The target is a bacterial YCII-related domain-containing protein.

Target sequence: MKKFMAVYIGTEDAQRRSGWEDLSEETRNERIRAGFDAWMAWGEKHKSAVLQTGGPLGKTKRTGPDGVSDIKNAMAGYVIVQAESHEAAAKLFEGHPHFSIFPGDSVEVMEILPIPTTP

Starting minibinder sequence: SADDFFVFVIAYLFEPINDRPDASSESKVKVLADIVKEHPKYRDEVVRVLRKEYPGIPLFEKFLEFLQ

Structure prediction before any mutation:
Amino acid sequence: MKKFMAVYIGTEDAQRRSGWEDLSEETRNERIRAGFDAWMAWGEKHKSAVLQTGGPLGKTKRTGPDGVSDIKNAMAGYVIVQAESHEAAAKLFEGHPHFSIFPGDSVEVMEILPIPTTP
Amino acid sequence: SADDFFVFVIAYLFEPINDRPDASSESKVKVLADIVKEHPKYRDEVVRVLRKEYPGIPLFEKFLEFLQ
């Protein structure tokens, strides 16, 4: 089993394409309930693959050569999973409620590479 | 566990509501509170986590009001 970081990607463009802000209050509230239930079901279905539930990500500070600044990036949250391969890890997120019900963009999946140890 | 994802999804939904408030923010927070009321075994943990992240924030205070 290999370990992967999966990042829930959210963009303003994906939100606009979804039409989320144009929904009636009633329709949006129904979508929130459906998305919540679907995410819980995803977690139950894949509970053996989930190593760490992760968390939502808040505002971004960048520490760089010019000091500390406030920026925006597309990372809305993360989860740590295990799978036999990179493709298998990515397939866990097919149809995920983050982008199929909520106005998220995608989930980006990257292996957490093993750190070499010195003898 | 499924328990961990309950709190995760509530916090995940709350964060963007709080980050970009608008005229519908209280309605969105009310839906989250109603979901928590329907699953009372998670209520204390949700409140503990959100209180730690959003102390004194007006929308969190509204969330608490809706939980009553």
């Amino acid at each position: 089993m290999k370990k992967f970081m999966a990042v829930y990607i959210g963009t303003e463009d994906a939100q606009r394409r979804s039409g989320w802000e144009d929904l009636s209050e009633e329709t949006r509230n129904e979508r929130i309930r459906a998305g919540f239930d679907a995410w819980m079901a995803w977690g139950e279905k894949h509970k053996s693959a989930v190593l760490q539930t992760g968390g939502p990500l808040g505002k971004t500070k960048r520490t760089g050569p010019d000091g500390v600044s406030d920026i925006k990036n597309a990372m809305a949250g993360y989860v740590i999973v295990q799978a036999e391969s990179h493709e298998a890890a990515a397939k866990l997120f097919e149809g995920h409620p983050h982008f199929s019900i909520f106005p998220g963009d995608s989930v980006e999946v990257m292996e957490i590479l093993p750190i070499p140890t010195t003898p | 566990s499924a328990d961990d994802f309950f709190v995760f999804v509530i916090a995940y939904l709350f964060e963007p509501i709080n980050d970009r408030p608008d005229a519908s923010s209280e309605s969105k927070v009310k839906v989250l509170a109603d979901i928590v009321k329907e699953h009372p075994k998670y209520r204390d943990e949700v409140v503990r986590v959100l209180r730690k992240e959003y102390p004194g924030i007006p929308l969190f205070e509204k969330f608490l009001e809706f939980l009553q």

All the structures and binding effects described here, however plausible, are predictions rather than measurements.

Problem: The binder's Leu13, in helix 1, rests against the target's Phe102. How is predicted binding affected by L13H?

Solution: Negatively, so the edit is dropped. His13 touches the target's Trp39 as well as Phe102, but the binder's Ala11 loses contact with target Pro56. A polar ring may fit poorly in this hydrophobic spot and disturb the packing nearby.

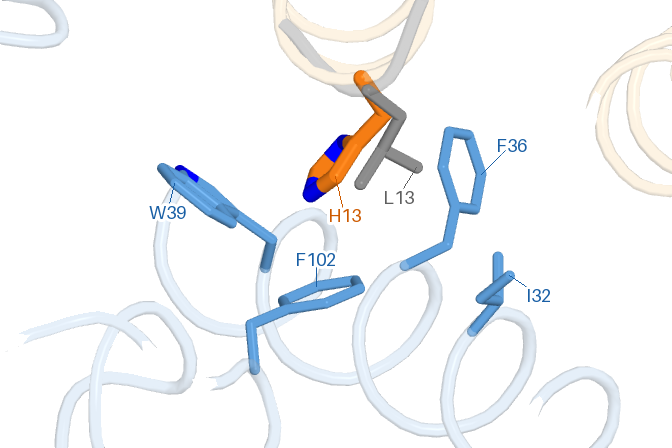
L13H, with the old side chain in gray, the new one in orange, and target Ile32, Phe36, Trp39 and Phe102 in blue. Dashes in these pictures mark polar contacts in a single prediction; the text goes by what most predictions agree on, which may be fewer bonds.

Problem: Asp22, in a binder loop, lies near the target's Glu21, another negative charge. Might the D22K variant be expected to bind the target more poorly?

Solution: Yes, poorer binding is expected, and Asp22 stays. Lys22 finds no lasting partner. Elsewhere, binder Arg20 loses its salt bridge to target Glu12, while binder Arg20 and Lys28 escape the like charges of target Lys72 and Arg28, respectively. These mixed changes do not clearly explain the decline.

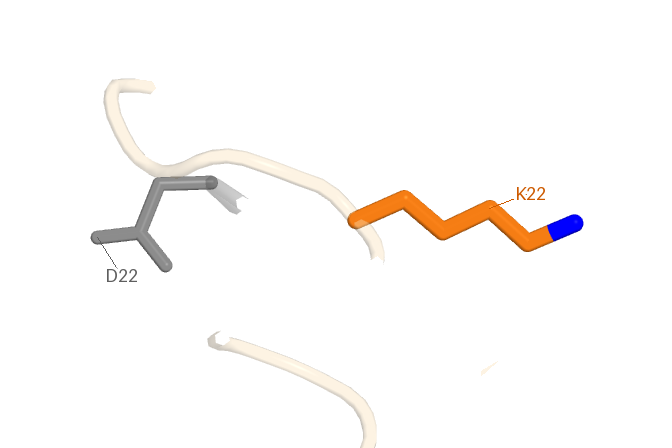
D22K, with the previous binder superimposed on the new pose.

Problem: The binder's Asp34, in helix 2, only grazes target Arg33. What does D34A do to affinity for the target?

Solution: It leaves predicted affinity about unchanged and is not kept. Ala34 grazes Arg33 too, which suggests that the acid contributes little despite the opposite charge nearby.

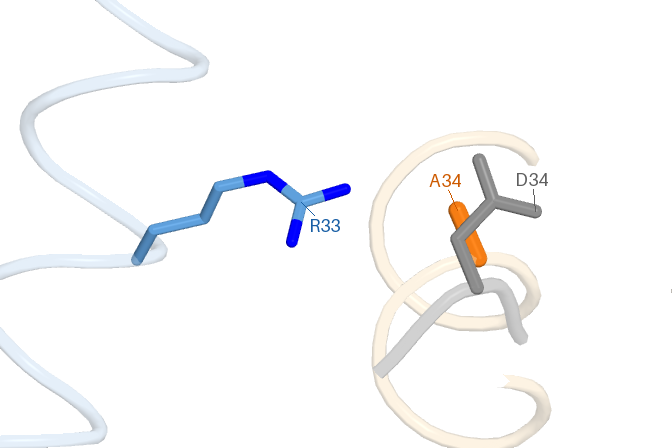
D34A beside target Arg33.

Problem: Phe5, in the binder's helix 1, nestles among target Trp39, Trp42, Gly43, Val50 and Thr53. Is the interaction likely to be reinforced by F5H?

Solution: No, it is predicted to stay much as it is, and Phe5 remains. His5 hydrogen-bonds to the backbone of target Trp39 and touches Met40 and Gly43. The new polar bond may make up for the lost hydrophobic packing.

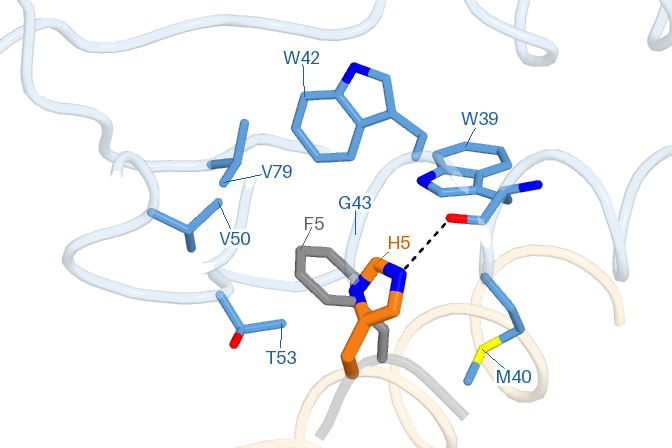
F5H among target Trp39, Met40, Trp42, Gly43, Val50, Thr53 and Val79.

Problem: This step returns to the binder's Leu13, next to target Phe102. Does the L13V variant bind less or more avidly than the best design so far, which is still the starting one?

Solution: More avidly, by prediction, and L13V is carried forward. Val13 keeps the contact with Phe102, which the binder's Val9 now reaches as well. A shorter hydrophobic side chain probably lets the helix settle more snugly against the target.

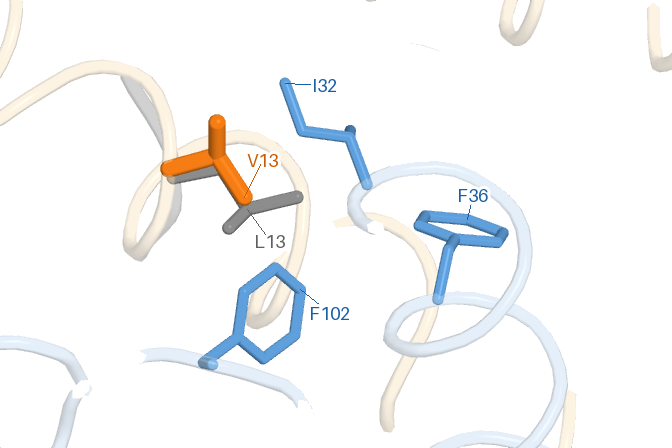
L13V with target Ile32, Phe36 and Phe102.

Problem: The binder's Val9, in helix 1, now meets target Phe36, Trp39 and Phe102. Does binding survive V9F intact?

Solution: Yes, and it is predicted to improve, making V9F+L13V the best design so far. Phe9 keeps those partners and adds target Ile32, Gly35 and Met40, so the ring probably fills a hydrophobic hollow that valine leaves partly empty. Elsewhere, binder Ser24 gains a hydrogen bond to target Arg28, and binder Lys28 and His39 reach target Ile32 and Phe36, respectively. Binder Ile10 leaves Phe36, and binder Tyr12 stops packing against target His98.

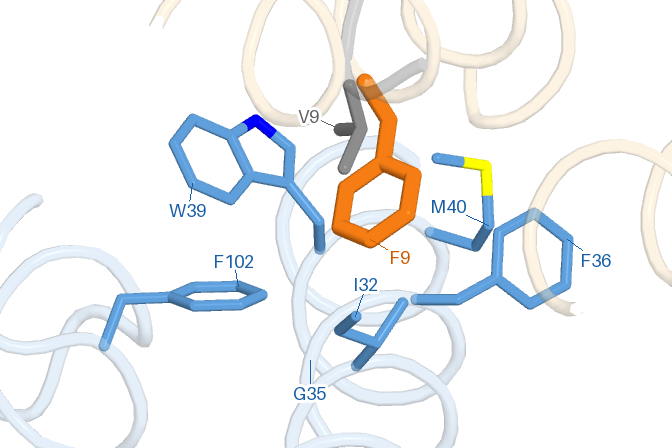
V9F among target Ile32, Gly35, Phe36, Trp39, Met40 and Phe102.

Problem: Lys28, in the binder's helix 2, lies against target Ile32 and Arg28, whose positive charge is close to its own. How is modelled binding affected by K28Q?

Solution: Positively, and the best design so far becomes V9F+L13V+K28Q. Gln28 still touches Ile32, while target Arg28 now forms a salt bridge with binder Asp22. Binder Tyr12 also regains its packing against target His98. The neutral amide likely removes a repulsion and frees the arginine to pair with an acid.

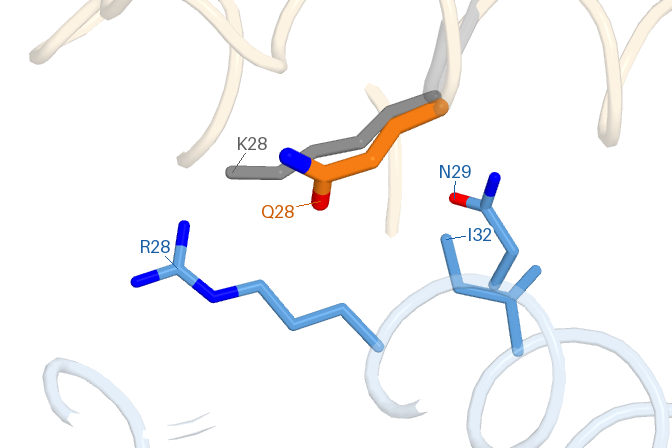
K28Q near target Arg28, Asn29 and Ile32.

Problem: The binder's Asp19, at the end of helix 1, forms a salt bridge with target Lys59. Might the D19K variant be expected to bind more poorly?

Solution: No; predicted binding is similar, and the edit is not adopted. Lys19 has no stable contact with the target. The original bridge may be worth little, as is common where water competes for charged groups.

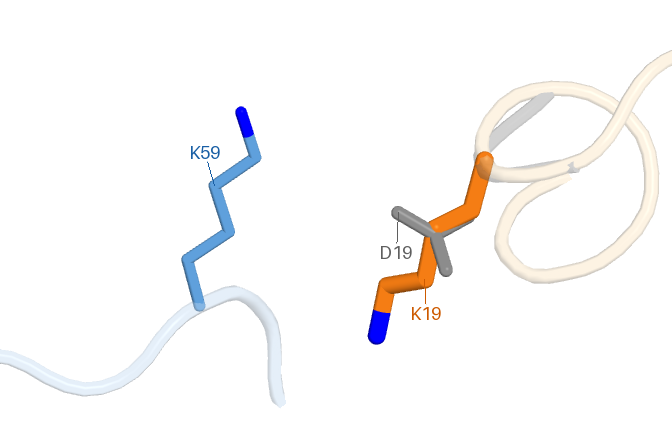
D19K near target Lys59.

Problem: Ser24, in the binder's helix 2, touches target Glu25 and hydrogen-bonds to target Arg28. What does S24N do to affinity?

Solution: It leaves computed affinity essentially unchanged, so Ser24 stays. Asn24 keeps the Glu25 contact without the hydrogen bond, suggesting that this bond is dispensable.

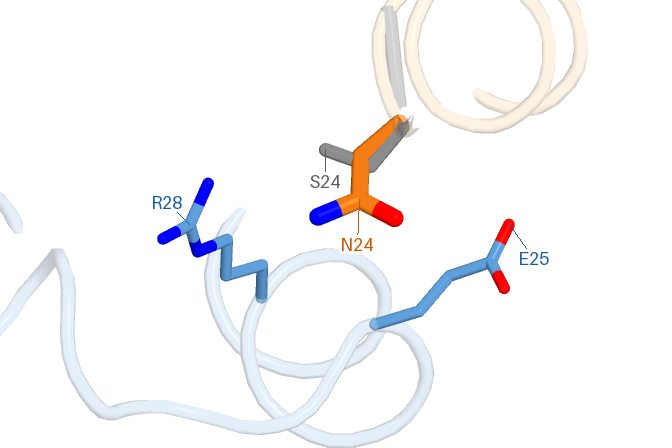
S24N with target Glu25 and Arg28.

Problem: The binder's Ala2, at the start of helix 1, sits against target Met40. Is the interaction likely to be reinforced by A2W?

Solution: No, it is expected to stay about the same, and Ala2 is retained. Trp2 spreads across target Phe36, Met40 and Glu44, and its backbone hydrogen-bonds to Glu44. However, binder Phe8 loses target Thr53, and binder His39 loses Phe36. The gains and losses may cancel.

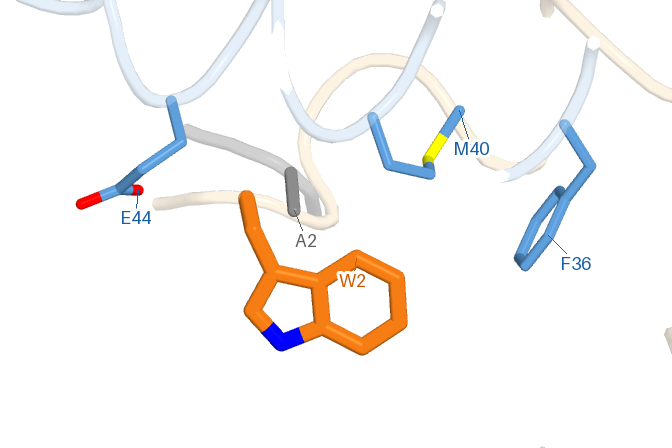
A2W beside target Phe36, Met40 and Glu44.

Problem: Phe8, in the binder's helix 1, contacts target Tyr8, Trp39 and the loop from Thr53 to Pro56. Does the F8Y variant bind less or more avidly than the best design so far?

Solution: About equally avidly in the prediction, so Phe8 stays. The new tyrosine keeps those contacts, reaches target Tyr78, and hydrogen-bonds to the backbones of target Gly55 and Tyr78. Binder Ser24 loses its bond to target Arg28. The new bonds may only repay the cost of taking the hydroxyl out of water.

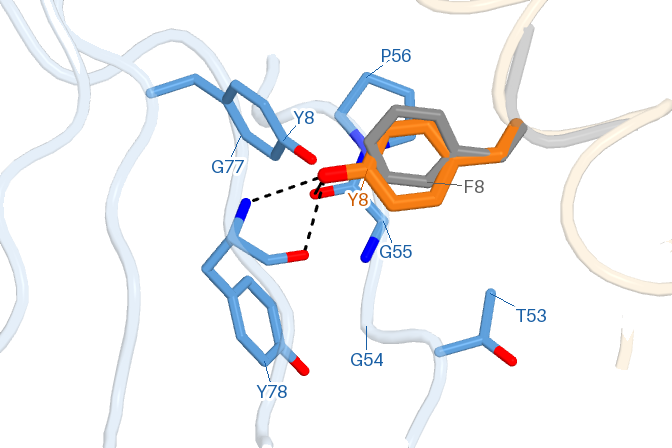
F8Y with target Tyr8, Thr53, Gly54, Gly55, Pro56 and Tyr78.

Problem: Ser1, at the binder's amino terminus, just brushes target Gly43 and Lys47. Does binding survive S1Q intact?

Solution: Yes, predicted binding is intact but no better, and the edit is left out. Gln1 makes no persistent contact, so this end of the chain probably matters little to the interface.

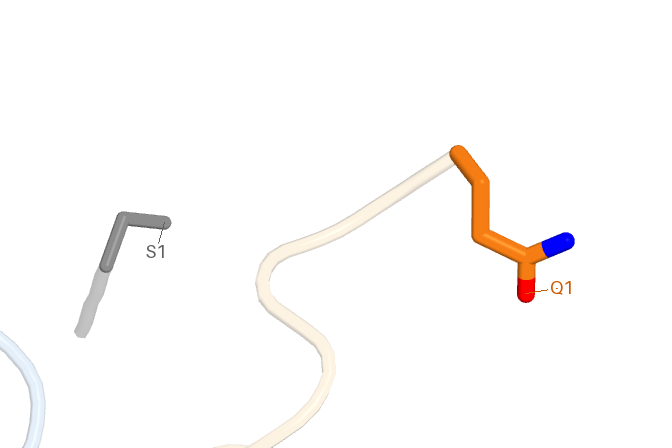
S1Q, with the previous binder overlaid on the new pose.

Problem: In the best design so far, Val13 of the binder's helix 1 touches target Ile32 and Phe102. How is predicted binding affected by V13Y?

Solution: Negatively, and by a wide margin, so Val13 stays. Tyr13 lies against target Trp39 and Phe102, and its neighbours rearrange. Binder Phe9 loses target Ile32, binder Ala11 loses target Pro56, and binder Tyr12 shifts its packing from target His98 to Pro56 and Ala76. The ring seems too bulky for this spot and probably pushes the helix out of place, echoing the step with histidine.

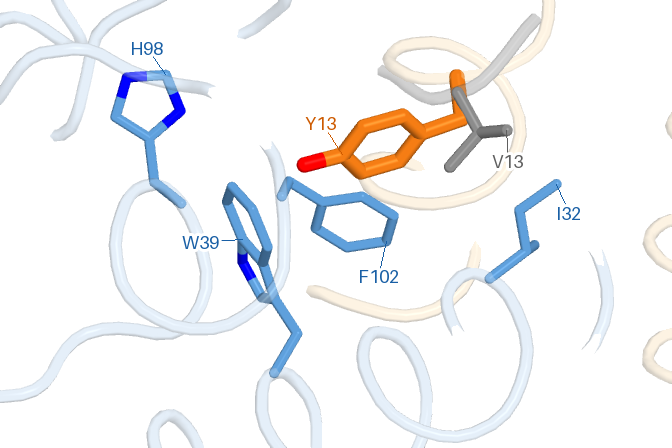
V13Y among target Ile32, Trp39, His98 and Phe102.

Problem: Arg20, in a binder loop, is now only in marginal contact with target Glu12. Might the R20K variant be expected to bind more poorly?

Solution: No; similar binding is expected, and Arg20 remains. Lys20 forms a salt bridge with Glu12 but also comes near the target's positive Lys72, so attraction and repulsion may balance.

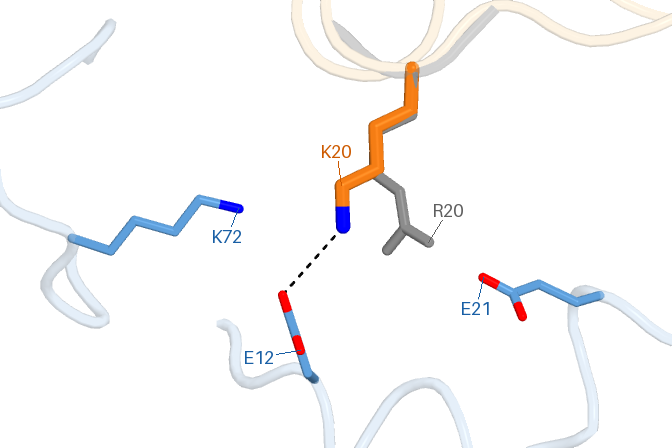
R20K near target Glu12, Glu21 and Lys72.

Problem: The binder's Val13 still rests on target Ile32 and Phe102. What does V13A do to affinity?

Solution: It leaves predicted affinity roughly unchanged, and valine is kept. Ala13 makes no sustained target contact, yet little seems to be lost. Taken with leucine, histidine and tyrosine, this suggests that avoiding bulk matters more here than the side chain's own contacts.

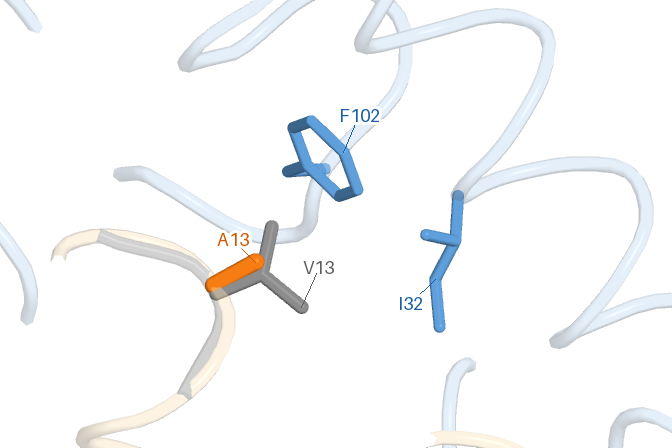
V13A with target Ile32 and Phe102.

Problem: The binder's Asp4, in helix 1, lightly brushes target Thr53. Is the interaction likely to be reinforced by D4N?

Solution: No, the modelled interaction is about as strong as before, and Asp4 stays. Asn4 settles against Thr53 while binder Phe8 loses its contact with that residue, apparently an even trade.

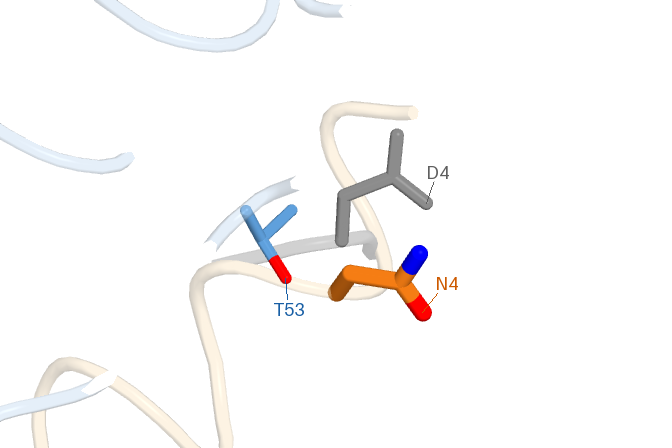
D4N beside target Thr53.

Problem: Phe9, in the binder's helix 1, is surrounded by target Ile32, Gly35, Phe36, Trp39 and Phe102. Does the F9A variant bind less or more avidly than the best design so far?

Solution: Far less avidly, by prediction, so Phe9 is retained. Ala9 touches only Phe36. Binder Ile10 regains that residue, but binder His39 loses it, and binder Phe5 loses target Val79. Removing the ring likely empties the hydrophobic hollow, consistent with the advantage of phenylalanine over valine.

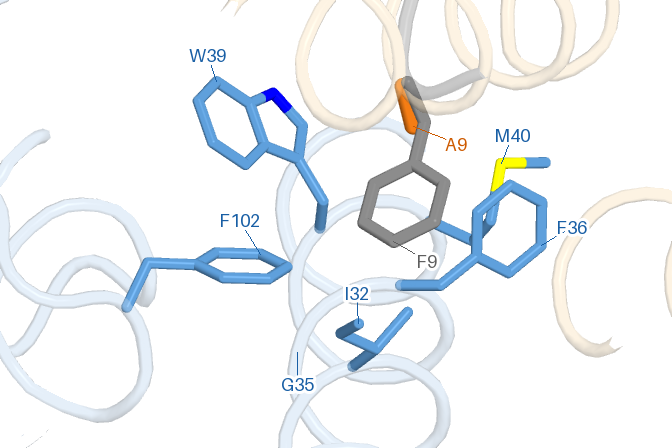
F9A among target Ile32, Gly35, Phe36, Trp39, Met40 and Phe102.

The best design overall is V9F+L13V+K28Q. It is predicted to bind far better than the starting design, and its interface is modelled with confidence.

Final sequence: SADDFFVFFIAYVFEPINDRPDASSESQVKVLADIVKEHPKYRDEVVRVLRKEYPGIPLFEKFLEFLQ

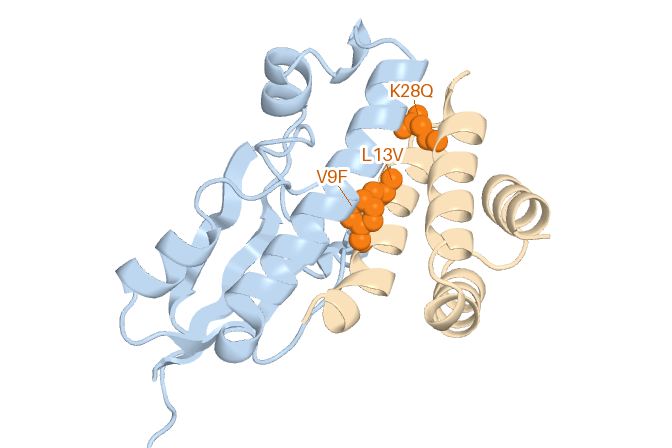
The whole final complex, with the target in pale blue, the binder in pale orange and the side chains changed by V9F+L13V+K28Q as orange spheres.

For this target, the predictions favor a binder helix with an aromatic face. Binder position 9 has the clearest need for a large hydrophobic ring, which fits among target Ile32, Gly35, Phe36, Trp39 and Phe102. The binder's Phe5, Phe8 and Tyr12 also gather around Trp39, with Phe8 covering the target's Thr53 to Pro56 loop and Tyr12 hydrogen-bonding to target His98. Histidine is tolerated at position 5 and tyrosine at 8, while position 12 is untested. Position 13 does best with a small side chain, valine or alanine.

Near target Arg28, the predictions favor neutral glutamine at binder position 28 and aspartate at 22. The edits tried at binder positions 1, 2, 4, 19, 20, 24 and 34 make little predicted difference, even when they add or remove a hydrogen bond or salt bridge. The things to avoid in the binder are a small side chain at 9, a bulky one at 13, especially tyrosine, and lysine at 22 or 28.